# Swapping side chains on a minibinder for a bacterial pyrophosphokinase

The target is bacterial 2-amino-4-hydroxy-6-hydroxymethyldihydropteridine pyrophosphokinase.

Target sequence: MASALIALGGNVGDVRATFVQAIAEICRRADATLVARSSDYMTPPWGEVQQPPFVNACIAVETAVAPHPLLAILHDVERLFGRDRARETRWGPRTLDLDLIAYDDVTLDTPDLTLPHPRLFERGFVLVPLAEIVPERRIAGRRVEEALGAVSRDGIQPLPSAE

Starting binder: MSEFERELEELIDYIREALSDATDEELEELREYIRKNLTLKQLRSLSRRVRRARSPEQIDEVLRESYKAVAHGDEDFFR

Predicted complex (target, then binder):
Amino acid sequence: MASALIALGGNVGDVRATFVQAIAEICRRADATLVARSSDYMTPPWGEVQQPPFVNACIAVETAVAPHPLLAILHDVERLFGRDRARETRWGPRTLDLDLIAYDDVTLDTPDLTLPHPRLFERGFVLVPLAEIVPERRIAGRRVEEALGAVSRDGIQPLPSAE
Amino acid sequence: MSEFERELEELIDYIREALSDATDEELEELREYIRKNLTLKQLRSLSRRVRRARSPEQIDEVLRESYKAVAHGDEDFFR
Repeated sequence: MASALIALGGNVGDVRATFVQAIAEICRRADATLVARSSDYMTPPWGEVQQPPFVNACIAVETAVAPHPLLAILHDVERLFGRDRARETRWGPRTLDLDLIAYDDVTLDTPDLTLPHPRLFERGFVLVPLAEIVPERRIAGRRVEEALGAVSRDGIQPLPSAE
Repeated sequence: MSEFERELEELIDYIREALSDATDEELEELREYIRKNLTLKQLRSLSRRVRRARSPEQIDEVLRESYKAVAHGDEDFFR
């Protein structure tokens, strides 16, 4: 069993409902146990950009599925929700974005997968939800909580609980 | 043809050859996105990232990441 950290994002449709369904699909397809799930966070668009705000979250799961098959499952789940309607484009606005952030302490640099995720430490919209669930986890030698202190998180706000 | 437009078309041509499943419609949407949202400096940065990609899947990832970077105001992506 390995610990995988996965980031979720989206800015098209009912993103929070999509996250609920996507997490269930990830766990079912990867035969994974959900260990932790962050709050959903809203990230406002920057400056001149005329896109809807992103919603972001992170999860921690335990799975026996190896990194590349797990990435394939994440892509399949993206496609399951990303086929929805005229509003999604190949590279643009997304119903669902899934990123594999870390898989135990594995370091990979293959054409299809870099682990840990190469831009993790530059992204407040990933580090904020990640720090909620694994603040003391070390990724590439840096504690998540300390890495969060080094990035801007201006405008990133938790959304209210669905309860 | 402006320097921006020449470099944009060079990037689009590269992507067409590297992503054999990319449709003309997808490439036109990418052109319009780049024209609306990127400076010449950012276009050059994106082009370098696309050309360093080692697979069609990495090209897709780089392009998706550029959209995400613009939407989140991630200027570091374009350095």

Every structure here, and every verdict on whether a change helps or hurts binding, is computed rather than measured.

## Step 1: A22→K and G73→L

Q: How does the starting binder, our first incumbent, respond to the loop swaps A22→K and G73→L?

A: The pair is strongly disfavored by the calculation. A22 only grazes target R90, and G73 target W46. The variant has no reliable pose, so the contacts cannot explain the loss.

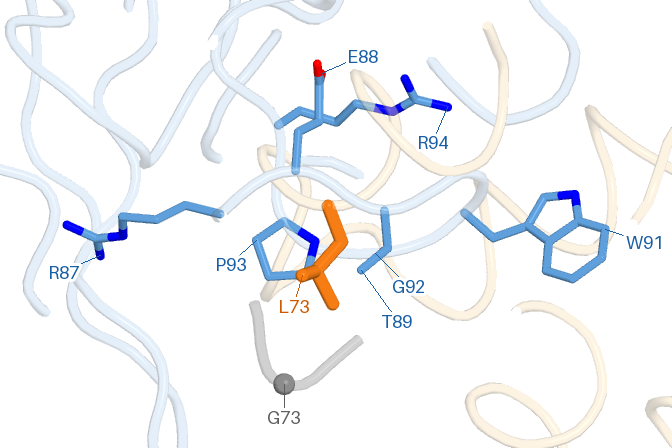
G73→L laid onto the starting pose near target W91, G92 and P93, with the old side chain gray, the new one orange and target residues blue. Each close-up shows one of several predicted models, with close polar atoms joined by dashes; a bond that most other predictions lack is treated as absent in the text.

## Step 2: L63→K and D74→E

Q: What about L63→K in helix 4, with D74→E in the loop after it?

A: These swaps are predicted to weaken binding. L63 rests on target W91, while D74 forms a salt bridge with target R119 near the like-charged E122. The variant cannot be placed with confidence, but lysine may be a poor substitute for a nonpolar contact with tryptophan.

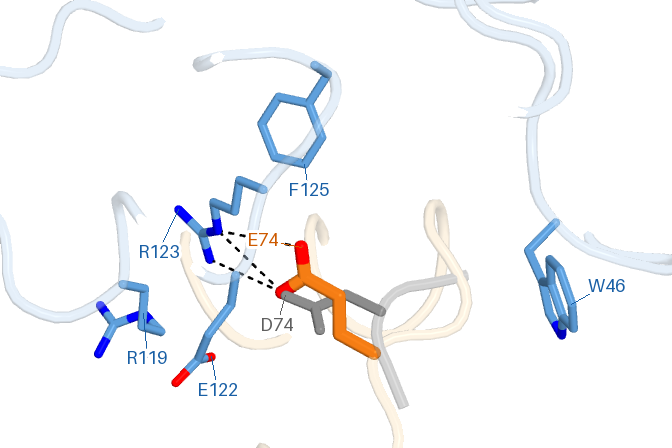
D74→E with target R119, E122 and R123.

## Step 3: E26→D and H72→F

Q: What follows from E26→D in helix 2 and H72→F in helix 4?

A: The change is predicted to be neutral, and the incumbent stays. D26 still lies against target R90 and W91 and keeps the R90 salt bridge. F72 loses histidine's hydrogen bond to target N56 but still meets T43, F54 and F125, suggesting that the ring matters more than the bond.

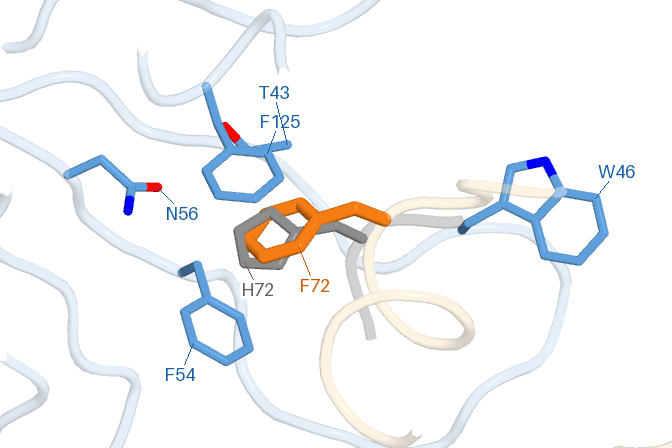
H72→F with target T43, F54, N56 and F125.

## Step 4: Q58→F and E65→Q

Q: How do Q58→F and E65→Q, both in helix 4, fare?

A: The calculation disfavors them. Q58 hydrogen-bonds to the backbone of target P111, and E65 pairs with target R123, though close to the acidic D99. No dependable pose emerges, but phenylalanine's side chain cannot make that bond and glutamine cannot form a salt bridge, so either loss could matter.

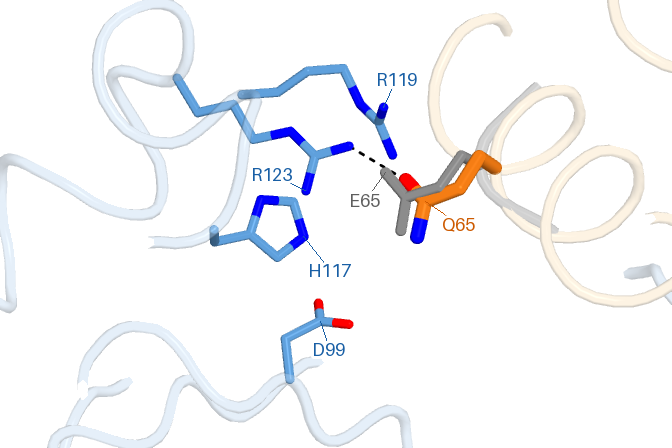
E65→Q with target D99, R119 and R123.

## Step 5: A22→H and Y67→Q

Q: What happens with A22→H in its loop and Y67→Q in helix 4?

A: Predicted binding is about unchanged, so neither is kept. H22, like alanine, just brushes target R90. Y67 covers target W91, G92 and P93, whereas Q67 reaches only W91, so the wider contact seems dispensable here.

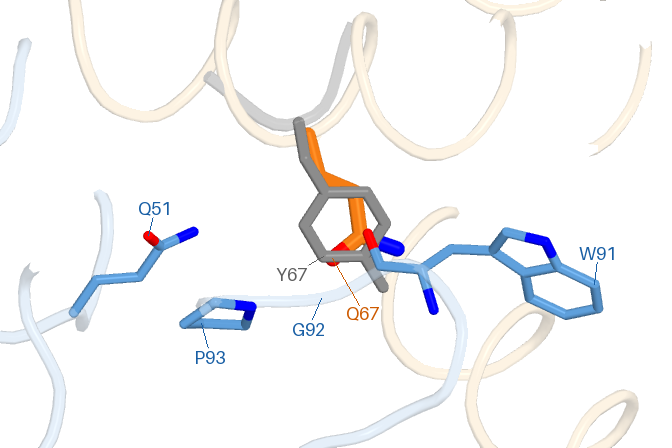
Y67→Q with target W91, G92 and P93.

## Step 6: L27→V and G73→Q

Q: Do L27→V in helix 2 and the loop swap G73→Q make a difference?

A: The calculation rates them neutral, and the incumbent holds. Leucine and valine both only skim target W91. Q73 settles against target W46, while binder Y67 slips off target P93. Evidently position 73 need not be glycine.

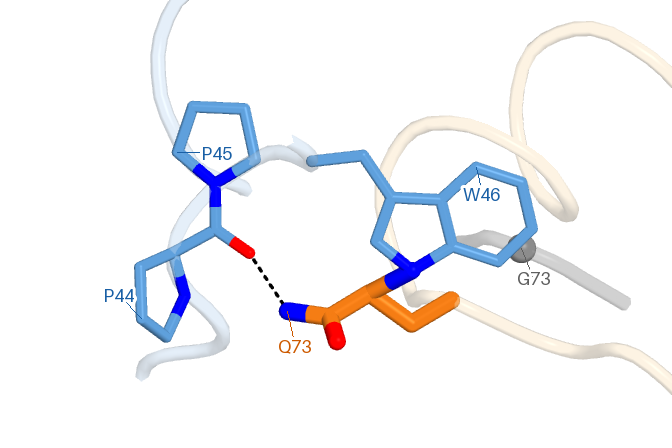
G73→Q with target P44, P45 and W46.

## Step 7: H72→R and F77→Y

Q: What do H72→R in helix 4 and F77→Y in the tail do?

A: Together they are predicted to be deleterious. H72 sits among target T43, F54 and F125, and F77 leans on target R119. The variant's pose is uncertain. Since phenylalanine is tolerated at 72, this aromatic patch may prefer a ring to a long charged chain, although Y77 could also be responsible.

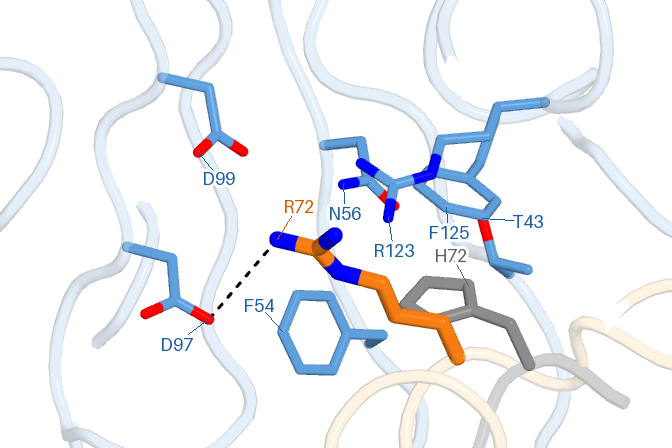
H72→R with target T43, F54, N56 and F125.

## Step 8: E57→Y and R64→F

Q: What is the effect of E57→Y and R64→F in helix 4?

A: This pair is predicted to strengthen binding, and the variant becomes the incumbent. E57 has no lasting contact, whereas Y57 hydrogen-bonds to target H75 and lies against H75 and D112. R64 touches target W91 and the like-charged R94; F64 rests on R94 and D97, presumably relieving that repulsion. Binder Y67 also gains hydrogen bonds to target N11 and Q51. Neither swap can claim the gain alone.

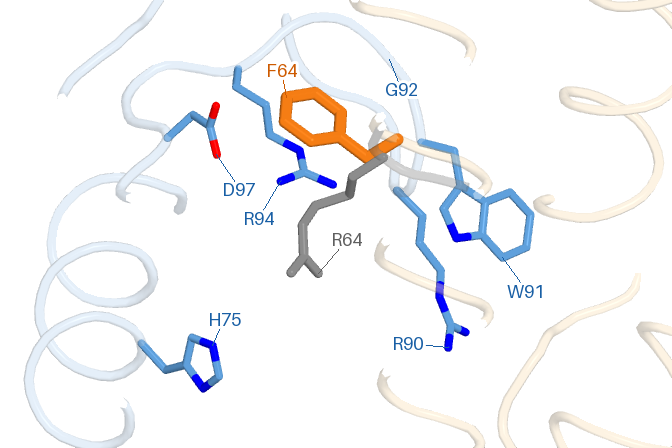
R64→F with target W91, R94 and D97.

## Step 9: R54→W and F64→W

Q: How does the binder take R54→W, in the loop before helix 4, with F64→W?

A: The predicted result is much weaker binding. R54 forms a salt bridge with target D109, hydrogen-bonds to the T110 backbone and touches P111, while F64 fits against target R94 and D97. With no trustworthy pose for the variant, the lost charge at 54 and the extra bulk at 64 are both possible causes.

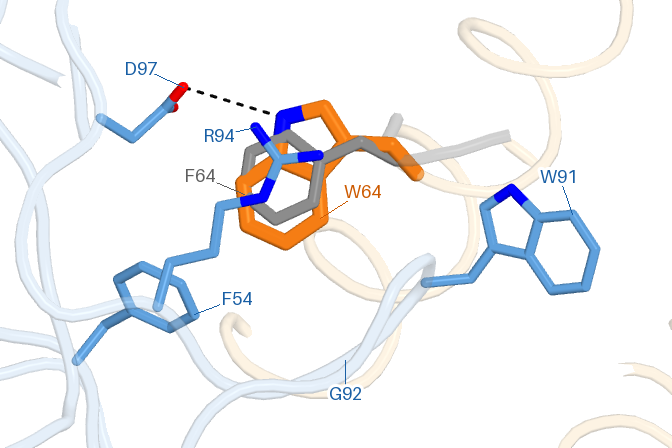
F64→W with target W91, R94 and D97.

## Step 10: S55→K and D74→L

Q: What comes of the loop swaps S55→K and D74→L?

A: They are disfavored by the calculation. S55 hydrogen-bonds to the backbone of target P111, a residue K55 hardly reaches. L74 trades the salt bridge with target R119 for contact with F125. Binder R54 also loses its bridge to target D109, and binder Y57 its bond to target H75. These polar losses may outweigh the new packing.

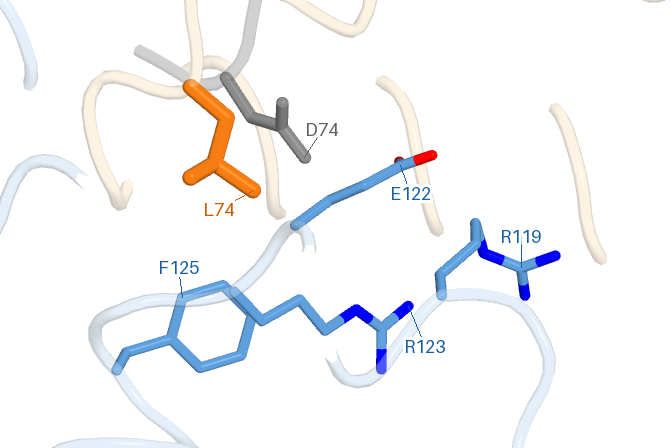
D74→L with target R119, E122 and F125.

## Step 11: D21→Y and R54→N

Q: How do D21→Y and R54→N, both in loops, compare with the incumbent?

A: Binding is predicted to weaken. Y21 gives up the salt bridge with target R90, N54 holds none of arginine's contacts with target D109, T110 and P111, and binder Y57 leaves target H75. Both replacements of R54 come in disfavored pairs, which suggests, without isolating it, that its charge and reach matter.

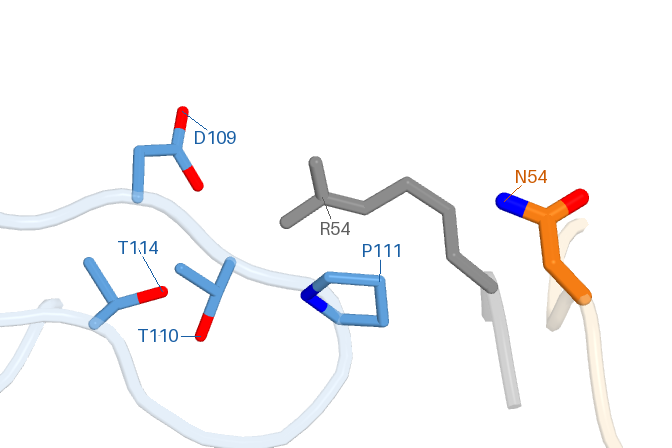
R54→N with target D109, T110 and P111.

## Step 12: L30→W and F64→M

Q: What about L30→W in helix 2 and F64→M in helix 4?

A: The outcome is predicted to be neutral, leaving the incumbent in place. W30 meets target W91 as leucine does, and M64 keeps target R94 while exchanging D97 for W91. New contacts with target W46 may offset losses at target H75 and P111. Position 64 apparently need not be aromatic.

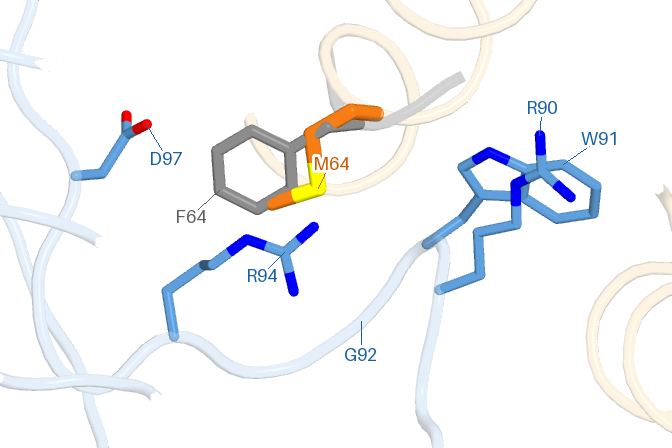
F64→M with target W91, R94 and D97.

## Step 13: E65→D and E75→F

Q: Where do E65→D in helix 4 and E75→F in the tail lead?

A: They are favored by the calculation, and both are carried forward. The shorter D65 keeps the salt bridge with target R123, adds contact with R119 and no longer crowds the like-charged D99. Binder E75 only grazes target W46, whereas F75 lies against it. Less repulsion, better aromatic packing or both could explain the gain, which comes even though binder Y57 loses its bond to target H75.

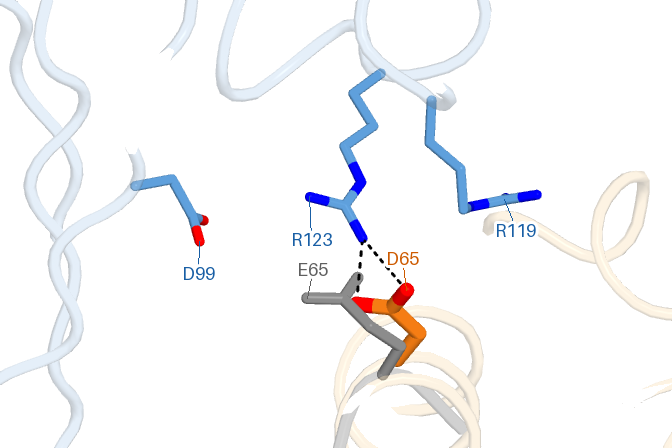
E65→D with target D99, R119 and R123.

## Step 14: E61→R and A71→Y

Q: What do E61→R and A71→Y bring to helix 4?

A: The swaps are predicted to be beneficial, giving a new incumbent. E61 has no stable partner, but R61 forms salt bridges with target D97 and D99, despite the nearby R94. A71 touches only target F54; Y71 spreads across T43, P44, P45, Q51, P53 and F54 and hydrogen-bonds to the backbone of T43, F54 and W46. Binder H72 gives up target F54 and N56. Matching the acidic patch and filling spare room plausibly both help.

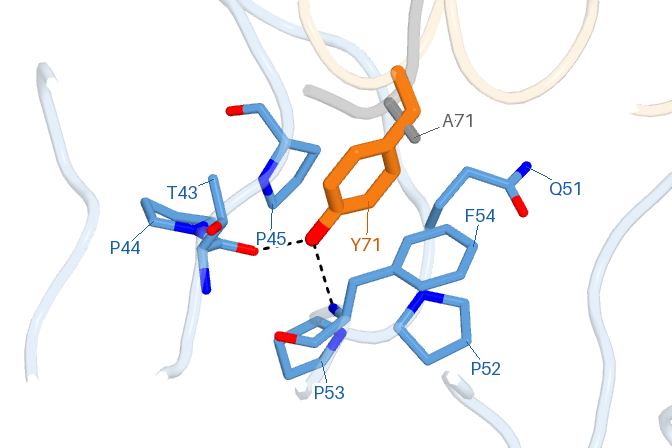
A71→Y with target T43, P44, P45, Q51, P53 and F54.

## Step 15: E28→R and S47→A

Q: What results from E28→R in helix 2 and S47→A in helix 3?

A: The calculation finds little difference, and the incumbent stays. Neither position makes steady contact with the target before or after, which probably explains why.

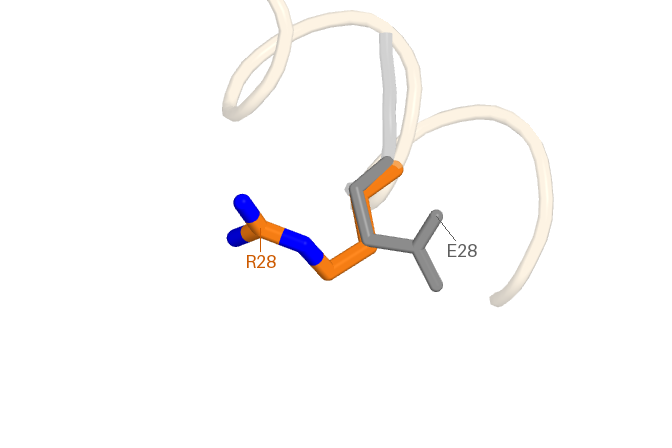
E28→R, with no target residue close enough to draw.

## What this target wants

The best design is the one from step 14, carrying E57→Y, E61→R, R64→F, E65→D, A71→Y and E75→F. It is predicted to bind far more strongly than the start, with a confidently modelled interface.

Final binder: MSEFERELEELIDYIREALSDATDEELEELREYIRKNLTLKQLRSLSRRVRRARSPYQIDRVLFDSYKAVYHGDFDFFR

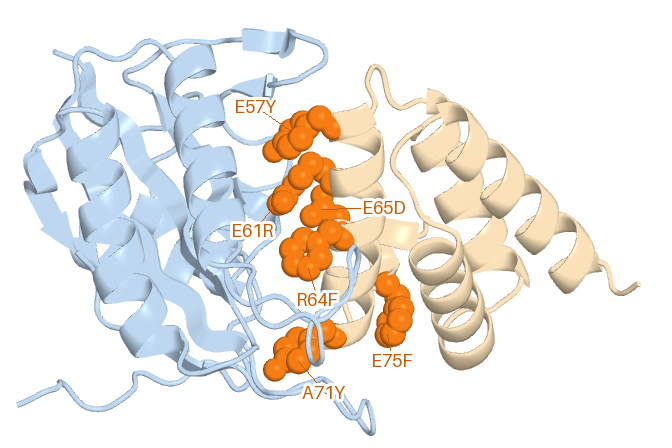
The final complex, with the target pale blue, the binder pale orange and the changed side chains as orange spheres.

Helix 4 and its flanking loops carry most of the interface. Although every swap is tested in a pair, the predictions favor aromatic rings at binder positions 57, 71, 72 and 75, facing target H75, the T43 and F54 patch, F125 and W46. They favor phenylalanine or methionine at 64 beside target R94, and nonpolar side chains at 19, 27, 30 and 63 around target W91.

They also favor matched charges: binder R61 and K68 against target D97 and D99, binder R54 against target D109, a short acid at 65 for target R119 and R123, and acids at 21, 26 and 60 for target R90. Binder S55 and Q58 supply hydrogen bonds to the target's P111 backbone.

The predictions argue against giving up these polar partners, putting a positive charge at 63, 64 or 72, or enlarging 64 to tryptophan. Both replacements of binder D74 also fall in disfavored pairs, although it has no salt bridge in the final model.